The starting design was an antibody Fv modelled against a putative signal transduction protein from Escherichia coli. Its heavy-chain loops lay across a largely aromatic patch of the target, while the light chain met a more polar edge. All structures and outcomes described here were predicted by computation, not measured in experiments.

Target sequence: MNSCDFRVFLQEFGTTVHLSLPGSVSEKERLLLKLLMQGMSVTEISQYRNRSAKTISHQKKQLFEKLGIQSDITFWRDIFFQYNPEIISATGSNSP

Starting design: VH: QVQLVQSGAEVKKPGASVKVSCKVSGYDIFFQIFHWVRQAPGKGLEWMGGFLPIFNVTIYAQKFQGRVTMTEDTSTDTAYMELSSLRSEDTAVYYCATTDFPSSYGYILDPWGRGTLVTVSS VL: QSALTQPPSASGSPGQSVTISCTGTSSDVGYYNYVSWYQQHPGKAPKLMIYEVSERPSGVPDRFSGSKSGNTASLTVSGLQAEDEADYYCSSYDRREKEVVFGTGTKVTVL

Co-folded model of the target and the binder:
Amino acid sequence: MNSCDFRVFLQEFGTTVHLSLPGSVSEKERLLLKLLMQGMSVTEISQYRNRSAKTISHQKKQLFEKLGIQSDITFWRDIFFQYNPEIISATGSNSP
Amino acid sequence: QVQLVQSGAEVKKPGASVKVSCKVSGYDIFFQIFHWVRQAPGKGLEWMGGFLPIFNVTIYAQKFQGRVTMTEDTSTDTAYMELSSLRSEDTAVYYCATTDFPSSYGYILDPWGRGTLVTVSS
Amino acid sequence: QSALTQPPSASGSPGQSVTISCTGTSSDVGYYNYVSWYQQHPGKAPKLMIYEVSERPSGVPDRFSGSKSGNTASLTVSGLQAEDEADYYCSSYDRREKEVVFGTGTKVTVL
Repeated sequence: MNSCDFRVFLQEFGTTVHLSLPGSVSEKERLLLKLLMQGMSVTEISQYRNRSAKTISHQKKQLFEKLGIQSDITFWRDIFFQYNPEIISATGSNSP
Repeated sequence: QVQLVQSGAEVKKPGASVKVSCKVSGYDIFFQIFHWVRQAPGKGLEWMGGFLPIFNVTIYAQKFQGRVTMTEDTSTDTAYMELSSLRSEDTAVYYCATTDFPSSYGYILDPWGRGTLVTVSS
Repeated sequence: QSALTQPPSASGSPGQSVTISCTGTSSDVGYYNYVSWYQQHPGKAPKLMIYEVSERPSGVPDRFSGSKSGNTASLTVSGLQAEDEADYYCSSYDRREKEVVFGTGTKVTVL
């Protein structure tokens, strides 16, 4: 089996995204995906990782190509259709 | 590309409820992030809440907690916002707005519906 | 939860520049780069002009620019034109309260 378990907690939504990624996705690429899923912009990731924004943007484009993600606009649609992630809510929403 | 068509203007009495609709065309509502924003006459923009159908998550602004309900019907690509126990200060234009759900969380409101005027008067 | 603070008005002559401030806190404007700016003409829905502090959507002219330092974001409209006369709202996301927040609004007048 050529896949790896991937989890990220989305604090803004109280939700864990859980999916299997291709084994070809490196540890650095999984970190980038995690930061993207957590809502960080290229600029914020650039600062967090102490890399130029151009470098992060290039790595993001390569990651998208590897994962079959067409664009920022279709990011979650492509992930949902290709990887069928498990979405696990920690608690109810702040609705009444 | 994505277009939002809101229901027509409404006049309500204090204590009633109103349900505003926002029909999406050009994209599946399941993959949109929806926001409801209101604007009282001559006043600024006020965020009421938002929901992400793909994560089954709804977040209501604290000010409206207990009075607002946001729902959707994926078979008709229509979002709804219902505000109960109306008061005169709830007179406002109610906008729906969406964003594609980009990797940076969709705090971007684009496009906007044209708005629905709700007037609360006795 | 407080609105983001903007000056109530700003003005400039055609061809000049106007800069609008948007002051928040370390939990919103000062936290991540989730600052947007919206233009609203009377009777119209808001229109996105700037997102992620400084990015322009397609179709927005480059005379609109944004920046941020600390807890304060700024929108600059250069080369003012008559159609720039509108209300302008900043927005951000409050990570503590988990809510979208808007600024108090700035009326820009083109003299």

Numbering runs sequentially along each chain, without an antibody scheme. Heavy-chain F31 rested on target R77, F80 and F81, and heavy-chain F55 and F101 both met target F13 and W76. The light chain reached target E12, G39 and E44. Each step made replacements in the parent, meaning the best design up to that point.

## Step 1: Both chains

Carrying heavy-chain S103N + light-chain Y34D + light-chain E52G, the binder was predicted to attach less firmly. The serine and tyrosine had both hydrogen-bonded to the backbone of target G39, while the glutamate had no stable partner. A short aspartate may not reach as tyrosine did, but no reliable pose emerged to separate the effects.

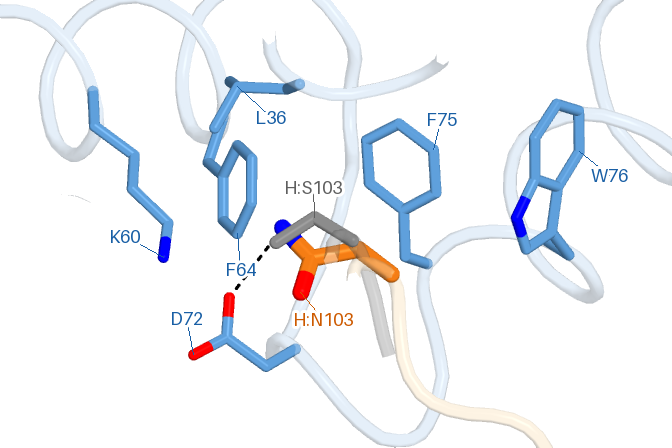
Heavy-chain S103N near target L36 and F75, with the old side chain gray, the new one orange and target residues blue. Only one of the repeated predictions is pictured each time, with dashes for its possible hydrogen bonds; a bond that most other predictions lack is treated as absent in the text.

## Step 2: Heavy-chain 102

Judged against the parent, heavy-chain P102E weakened predicted binding. Proline had rested against target D72. Glutamate could loosen the loop and bring like charges together, though the variant's placement was too uncertain to tell.

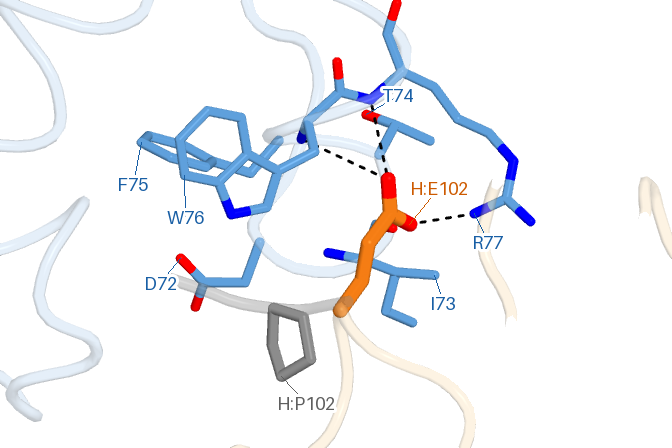
Heavy-chain P102E beside target D72 through R77.

## Step 3: Ring to acid

For heavy-chain F31D, computed affinity was far lower than the parent's. Phenylalanine had packed against target R77, F80 and F81. No dependable pose resulted, but a small, charged aspartate is probably a poor partner for those rings, even with an arginine nearby.

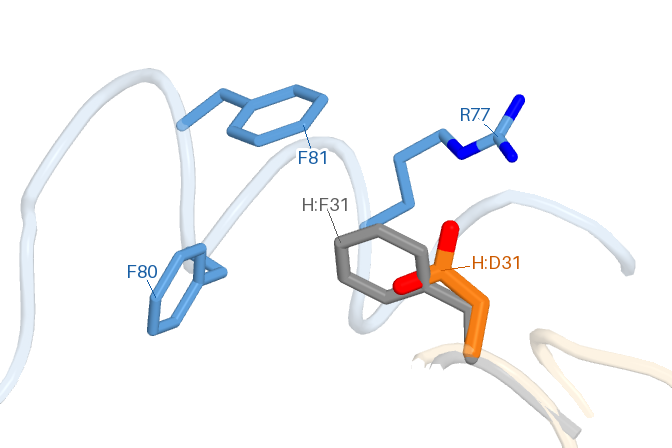
Heavy-chain F31D laid onto the parent's pose, with target R77, F80 and F81.

## Step 4: Heavy-chain 59

The binder with heavy-chain I59V underperformed the parent in predicted binding. Isoleucine had touched target F13. Valine, one carbon smaller, may cover that ring less well, although its contacts could not be established.

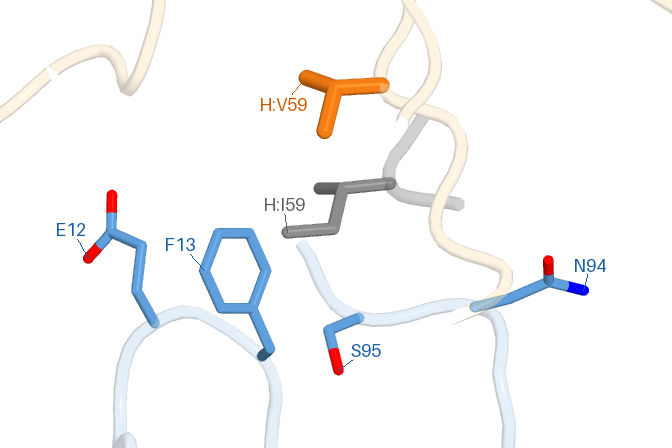
Heavy-chain I59V near target E12 and F13.

## Step 5: Two heavy-chain loops

With heavy-chain F55D + S103L + Y105H, the binder was expected to hold far less firmly. The phenylalanine had nestled among target L10, F13, W76 and I87, and the other two had bonded to the target's backbone. Burying aspartate in that oily site is plausibly costly, but three replacements and an unresolved pose left the cause open.

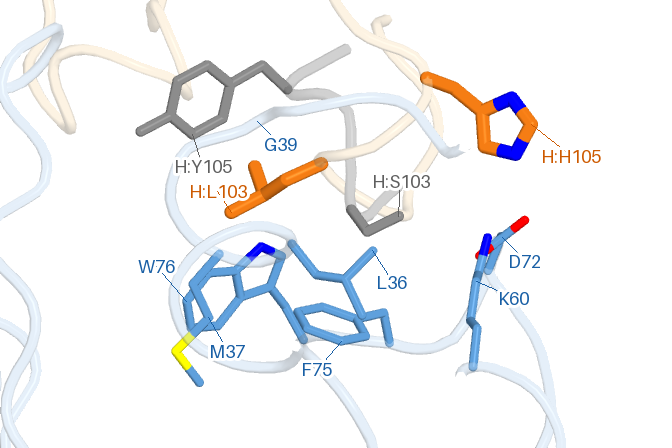
Heavy-chain S103L + Y105H laid onto the parent's pose, near target L36, M37 and G39.

## Step 6: Ring to glycine

Compared with the parent, heavy-chain F31G greatly diminished predicted binding. The pose was uncertain, but glycine has no side chain to take over the packing on target R77, F80 and F81.

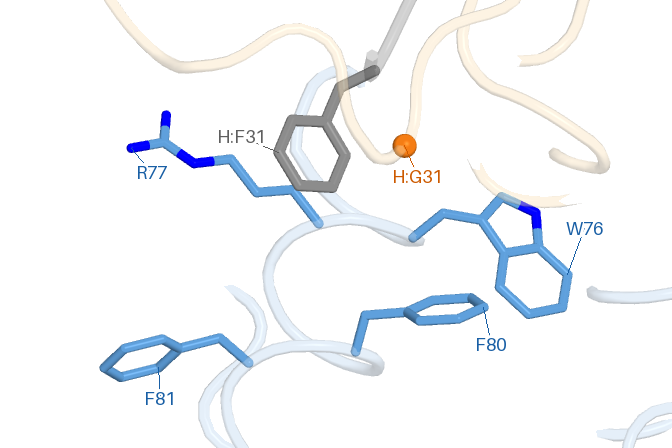
Heavy-chain F31G facing target R77, F80 and F81.

## Step 7: Ring to leucine

Modelled affinity for heavy-chain F31L was far below the parent's, again without a trustworthy pose. Leucine is hydrophobic too, so the three single replacements here suggested that target R77, F80 and F81 favor a broad, flat ring.

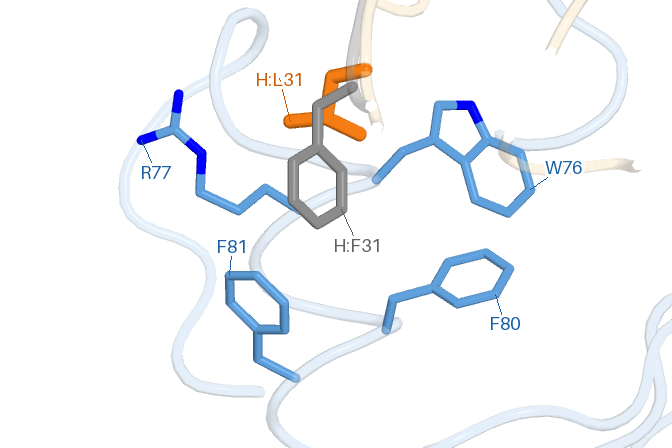
Heavy-chain F31L facing target W76, R77, F80 and F81.

## Step 8: Three aromatics

Heavy-chain F31Y + L52F + F101Y fell short of the parent in predicted binding. Between them, the original residues had covered target F13, W76, F80 and their neighbors. Added hydroxyls or altered shape may have fitted poorly, but no settled pose showed which.

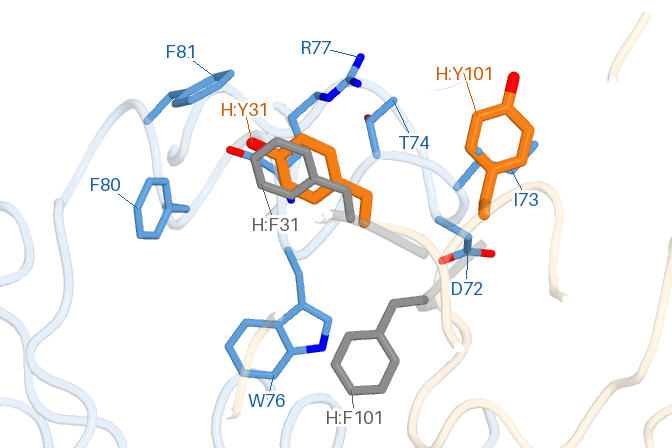
Heavy-chain F31Y + F101Y laid onto the parent's pose, near target W76, R77 and F80.

## Step 9: Light-chain 52

Carrying light-chain E52A, the binder was predicted to attach about as firmly as before. Neither residue made lasting contact with the target. The pose shifted and shed some packing on target E12, F13 and F75 at no evident cost. The starting design remained the parent.

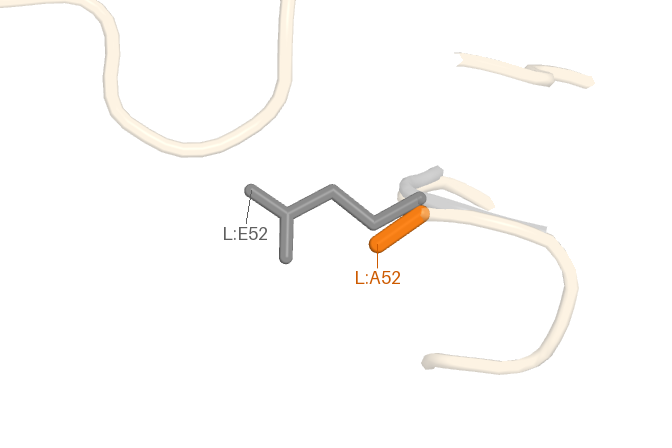
Light-chain E52A, with the old binder laid onto the new pose and no target residue close enough to draw.

## Step 10: Three loops

Judged against the parent, heavy-chain L52W + light-chain Y32R + light-chain K98N improved predicted binding, and all three were carried forward.

Light-chain Y32 had leaned on target E44. Arginine kept that contact, added a salt bridge to it and hydrogen-bonded to the backbone of target Q38. Light-chain N98 bonded to the backbone of target E12, where lysine had found no steady partner. The tryptophan inherited leucine's contact with target F13, while heavy-chain S103 left target F75. The new polar bonds probably helped, though no replacement was tested alone.

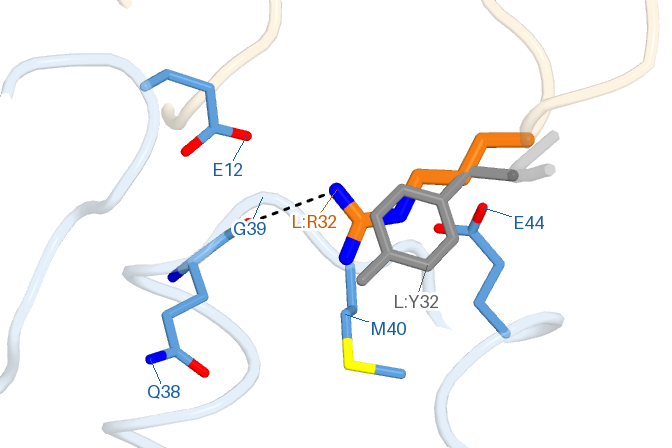
Light-chain Y32R near target Q38, M40 and E44.

## Step 11: The light-chain edge

For light-chain R32K + E97A + N98Q, computed affinity was lower than the new parent's. Lysine gave up target Q38 and E44 for a salt bridge with target E12. Glutamine only grazed that glutamate, losing asparagine's backbone bond, and light-chain position 97 made no stable contact either way. Other contacts were gained and lost nearby. Similar chemistry apparently did not make up for different reach and geometry.

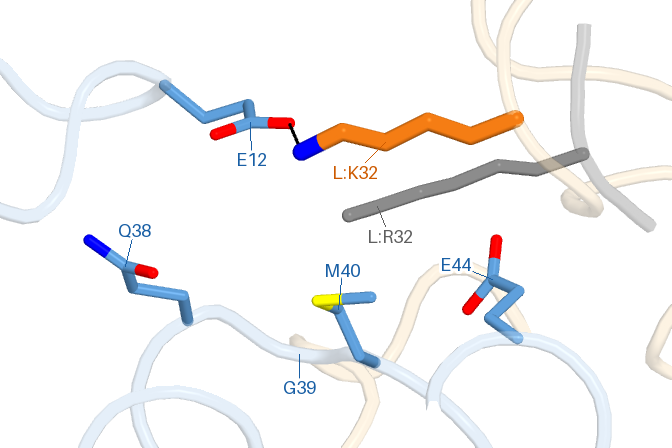
Light-chain R32K among target E12, Q38 and E44.

## Step 12: Heavy-chain 105

The binder with heavy-chain Y105R outperformed the parent in predicted binding and took its place. The tyrosine, well engaged in the starting design, had by now only brushed target G39. Arginine packed along target E12, Q38 and G39, formed a salt bridge with that glutamate and hydrogen-bonded to the backbone of target M37. Its long, positive side chain seemed well suited to an acid lying near backbone carbonyls.

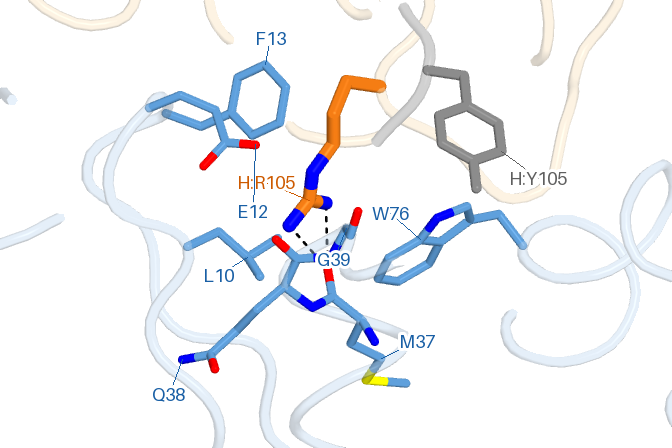
Heavy-chain Y105R with target E12, M37, Q38 and G39.

## Step 13: Proline to glutamate

Carrying heavy-chain P102E, the binder was predicted to attach far more firmly, and it became the parent. Proline had only skimmed the target. Glutamate packed against target I73 through W76, hydrogen-bonded to the backbone of target F75, W76 and R77, and formed a salt bridge with that arginine. Heavy-chain D28 also gained a bridge to target R77.

The site is the start of a helix, where exposed backbone NH groups welcome a negative charge. Yet the same replacement had hurt in step 2. The replacements kept since then may have positioned the loop so that glutamate could reach the site.

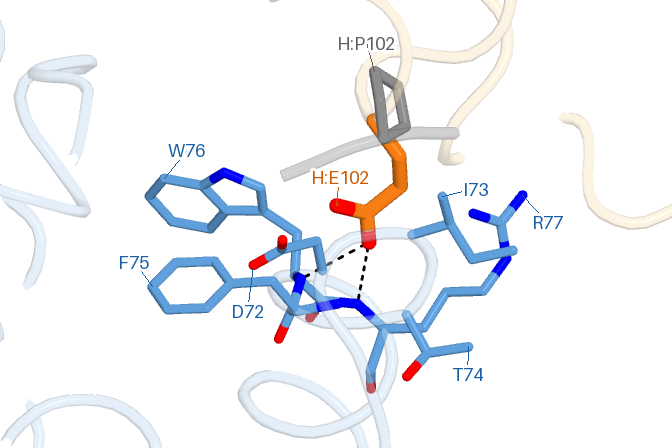
Heavy-chain P102E beside target I73, T74, F75, W76 and R77.

## Step 14: Heavy-chain 30, 32 and 52

Relative to the parent, heavy-chain F30T + Q32L + W52A sharply reduced predicted binding. Threonine lost the packing on target F80, leucine lost a faint touch on target R77, and alanine still met target F13 with much less surface to offer. Heavy-chain D28 and D100 both lost salt bridges to target R77, suggesting a wider disturbance that new packing elsewhere did not offset.

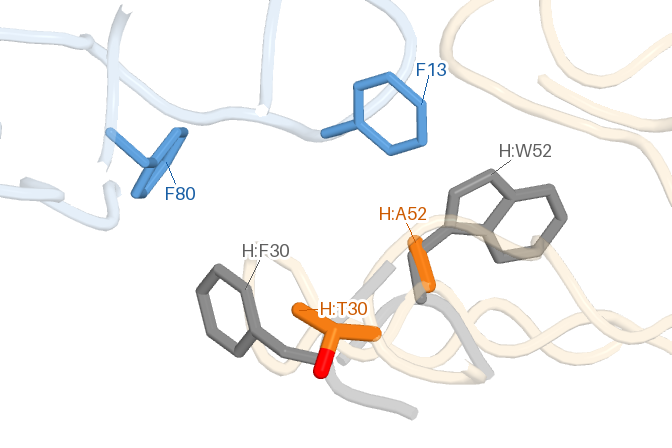
Heavy-chain F30T + W52A with target F13 and F80.

## Step 15: Heavy-chain 31, 52 and 107

Modelled affinity for heavy-chain F31Y + W52R + Y107K was far lower than the parent's. The new tyrosine kept target R77 but lost target W76 and F80. Arginine still lay against target F13, and lysine, like its predecessor, hardly reached the target. The heavy-chain D28 and D100 bridges to target R77 broke again, so the loss probably involved both packing and charge pairing.

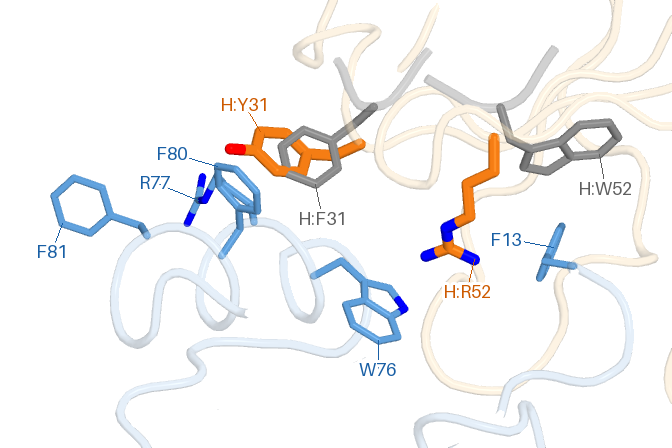
Heavy-chain F31Y + W52R near target F13, W76, R77 and F80.

## Step 16: Heavy-chain 28, 101 and 107

Heavy-chain D28S + F101Y + Y107L trailed far behind the parent in predicted binding. Serine removed a charge paired with target R77, tyrosine added a hydroxyl to a ring that had met target F13 and W76, and leucine replaced a marginal contact. The first two seemed likelier causes, but there was no reliable pose to check.

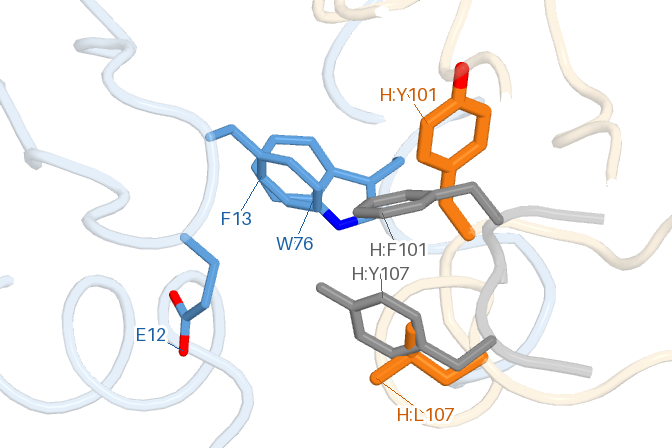
Heavy-chain F101Y + Y107L near target E12, F13 and W76.

## Step 17: An amide and two rings

With heavy-chain D28N + heavy-chain V57W + light-chain Y93F, the binder was expected to hold far less firmly. Neutral asparagine lost the bridge to target R77, tryptophan stayed on target F13, and phenylalanine lost a slight contact with target E12. The missing charge may have mattered, though these contacts did not fully explain so large a drop.

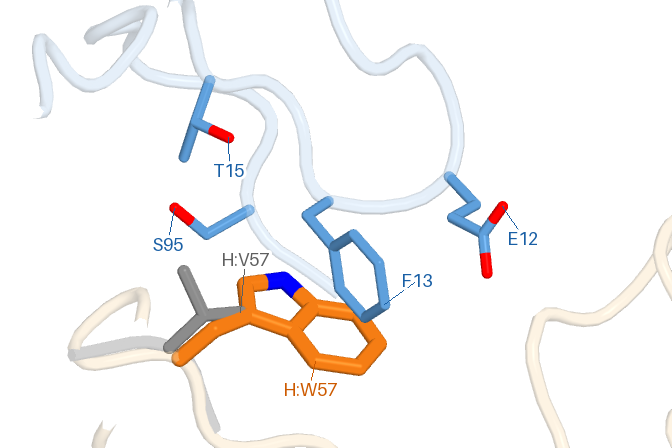
Heavy-chain V57W near target E12, F13 and T15.

## Step 18: Tryptophan and two lysines

Judged against the parent, heavy-chain F30W + heavy-chain V57K + light-chain R32K diminished predicted binding. Tryptophan lost hold of target F80, while heavy-chain K57 remained on target F13. Light-chain K32 kept the bond to target Q38 but lost the packing on target M40 and the bridge to target E44. As in step 11, lysine seemed an incomplete substitute for arginine.

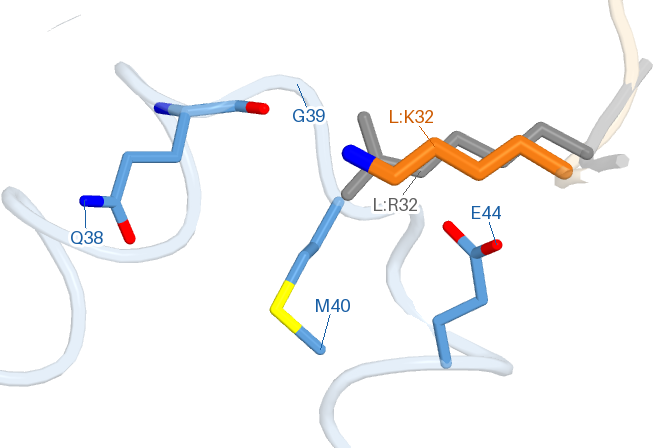
Light-chain R32K beside target Q38, M40 and E44.

## What this target wants

The best design came from step 13 and was predicted to bind far better than the start, with a confidently modelled interface. It carried heavy-chain L52W + P102E + Y105R and light-chain Y32R + K98N.

Final design: VH: QVQLVQSGAEVKKPGASVKVSCKVSGYDIFFQIFHWVRQAPGKGLEWMGGFWPIFNVTIYAQKFQGRVTMTEDTSTDTAYMELSSLRSEDTAVYYCATTDFESSRGYILDPWGRGTLVTVSS VL: QSALTQPPSASGSPGQSVTISCTGTSSDVGYRNYVSWYQQHPGKAPKLMIYEVSERPSGVPDRFSGSKSGNTASLTVSGLQAEDEADYYCSSYDRRENEVVFGTGTKVTVL

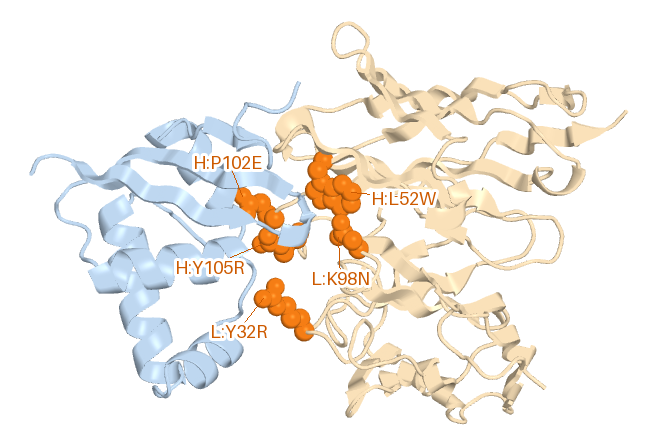
The final complex, with the target pale blue, the binder pale orange and side chains that differ from the start as orange spheres.

The predictions favored a hydrophobic center over target F13, W76 and F80, built from heavy-chain rings F30, F31, W52, F55 and F101 and supported by heavy-chain I54, V57 and I59. The clearest single-position evidence was for phenylalanine at heavy-chain 31.

Around that center, they favored matched charges and bonds to the target's backbone. Heavy-chain E102 capped the helix beginning at target F75 and joined heavy-chain D28 and D100 around target R77, although it paid off only in a parent carrying the other kept replacements. Arginines at heavy-chain 105 and light-chain 32 paired with target E12 and E44 respectively, and light-chain N98 added a backbone bond.

The predictions argued against shrinking the central side chains. With less certainty, because those replacements came in groups, they also argued against adding charges or hydroxyls to the center, neutralizing heavy-chain D28, or trading light-chain R32 for lysine.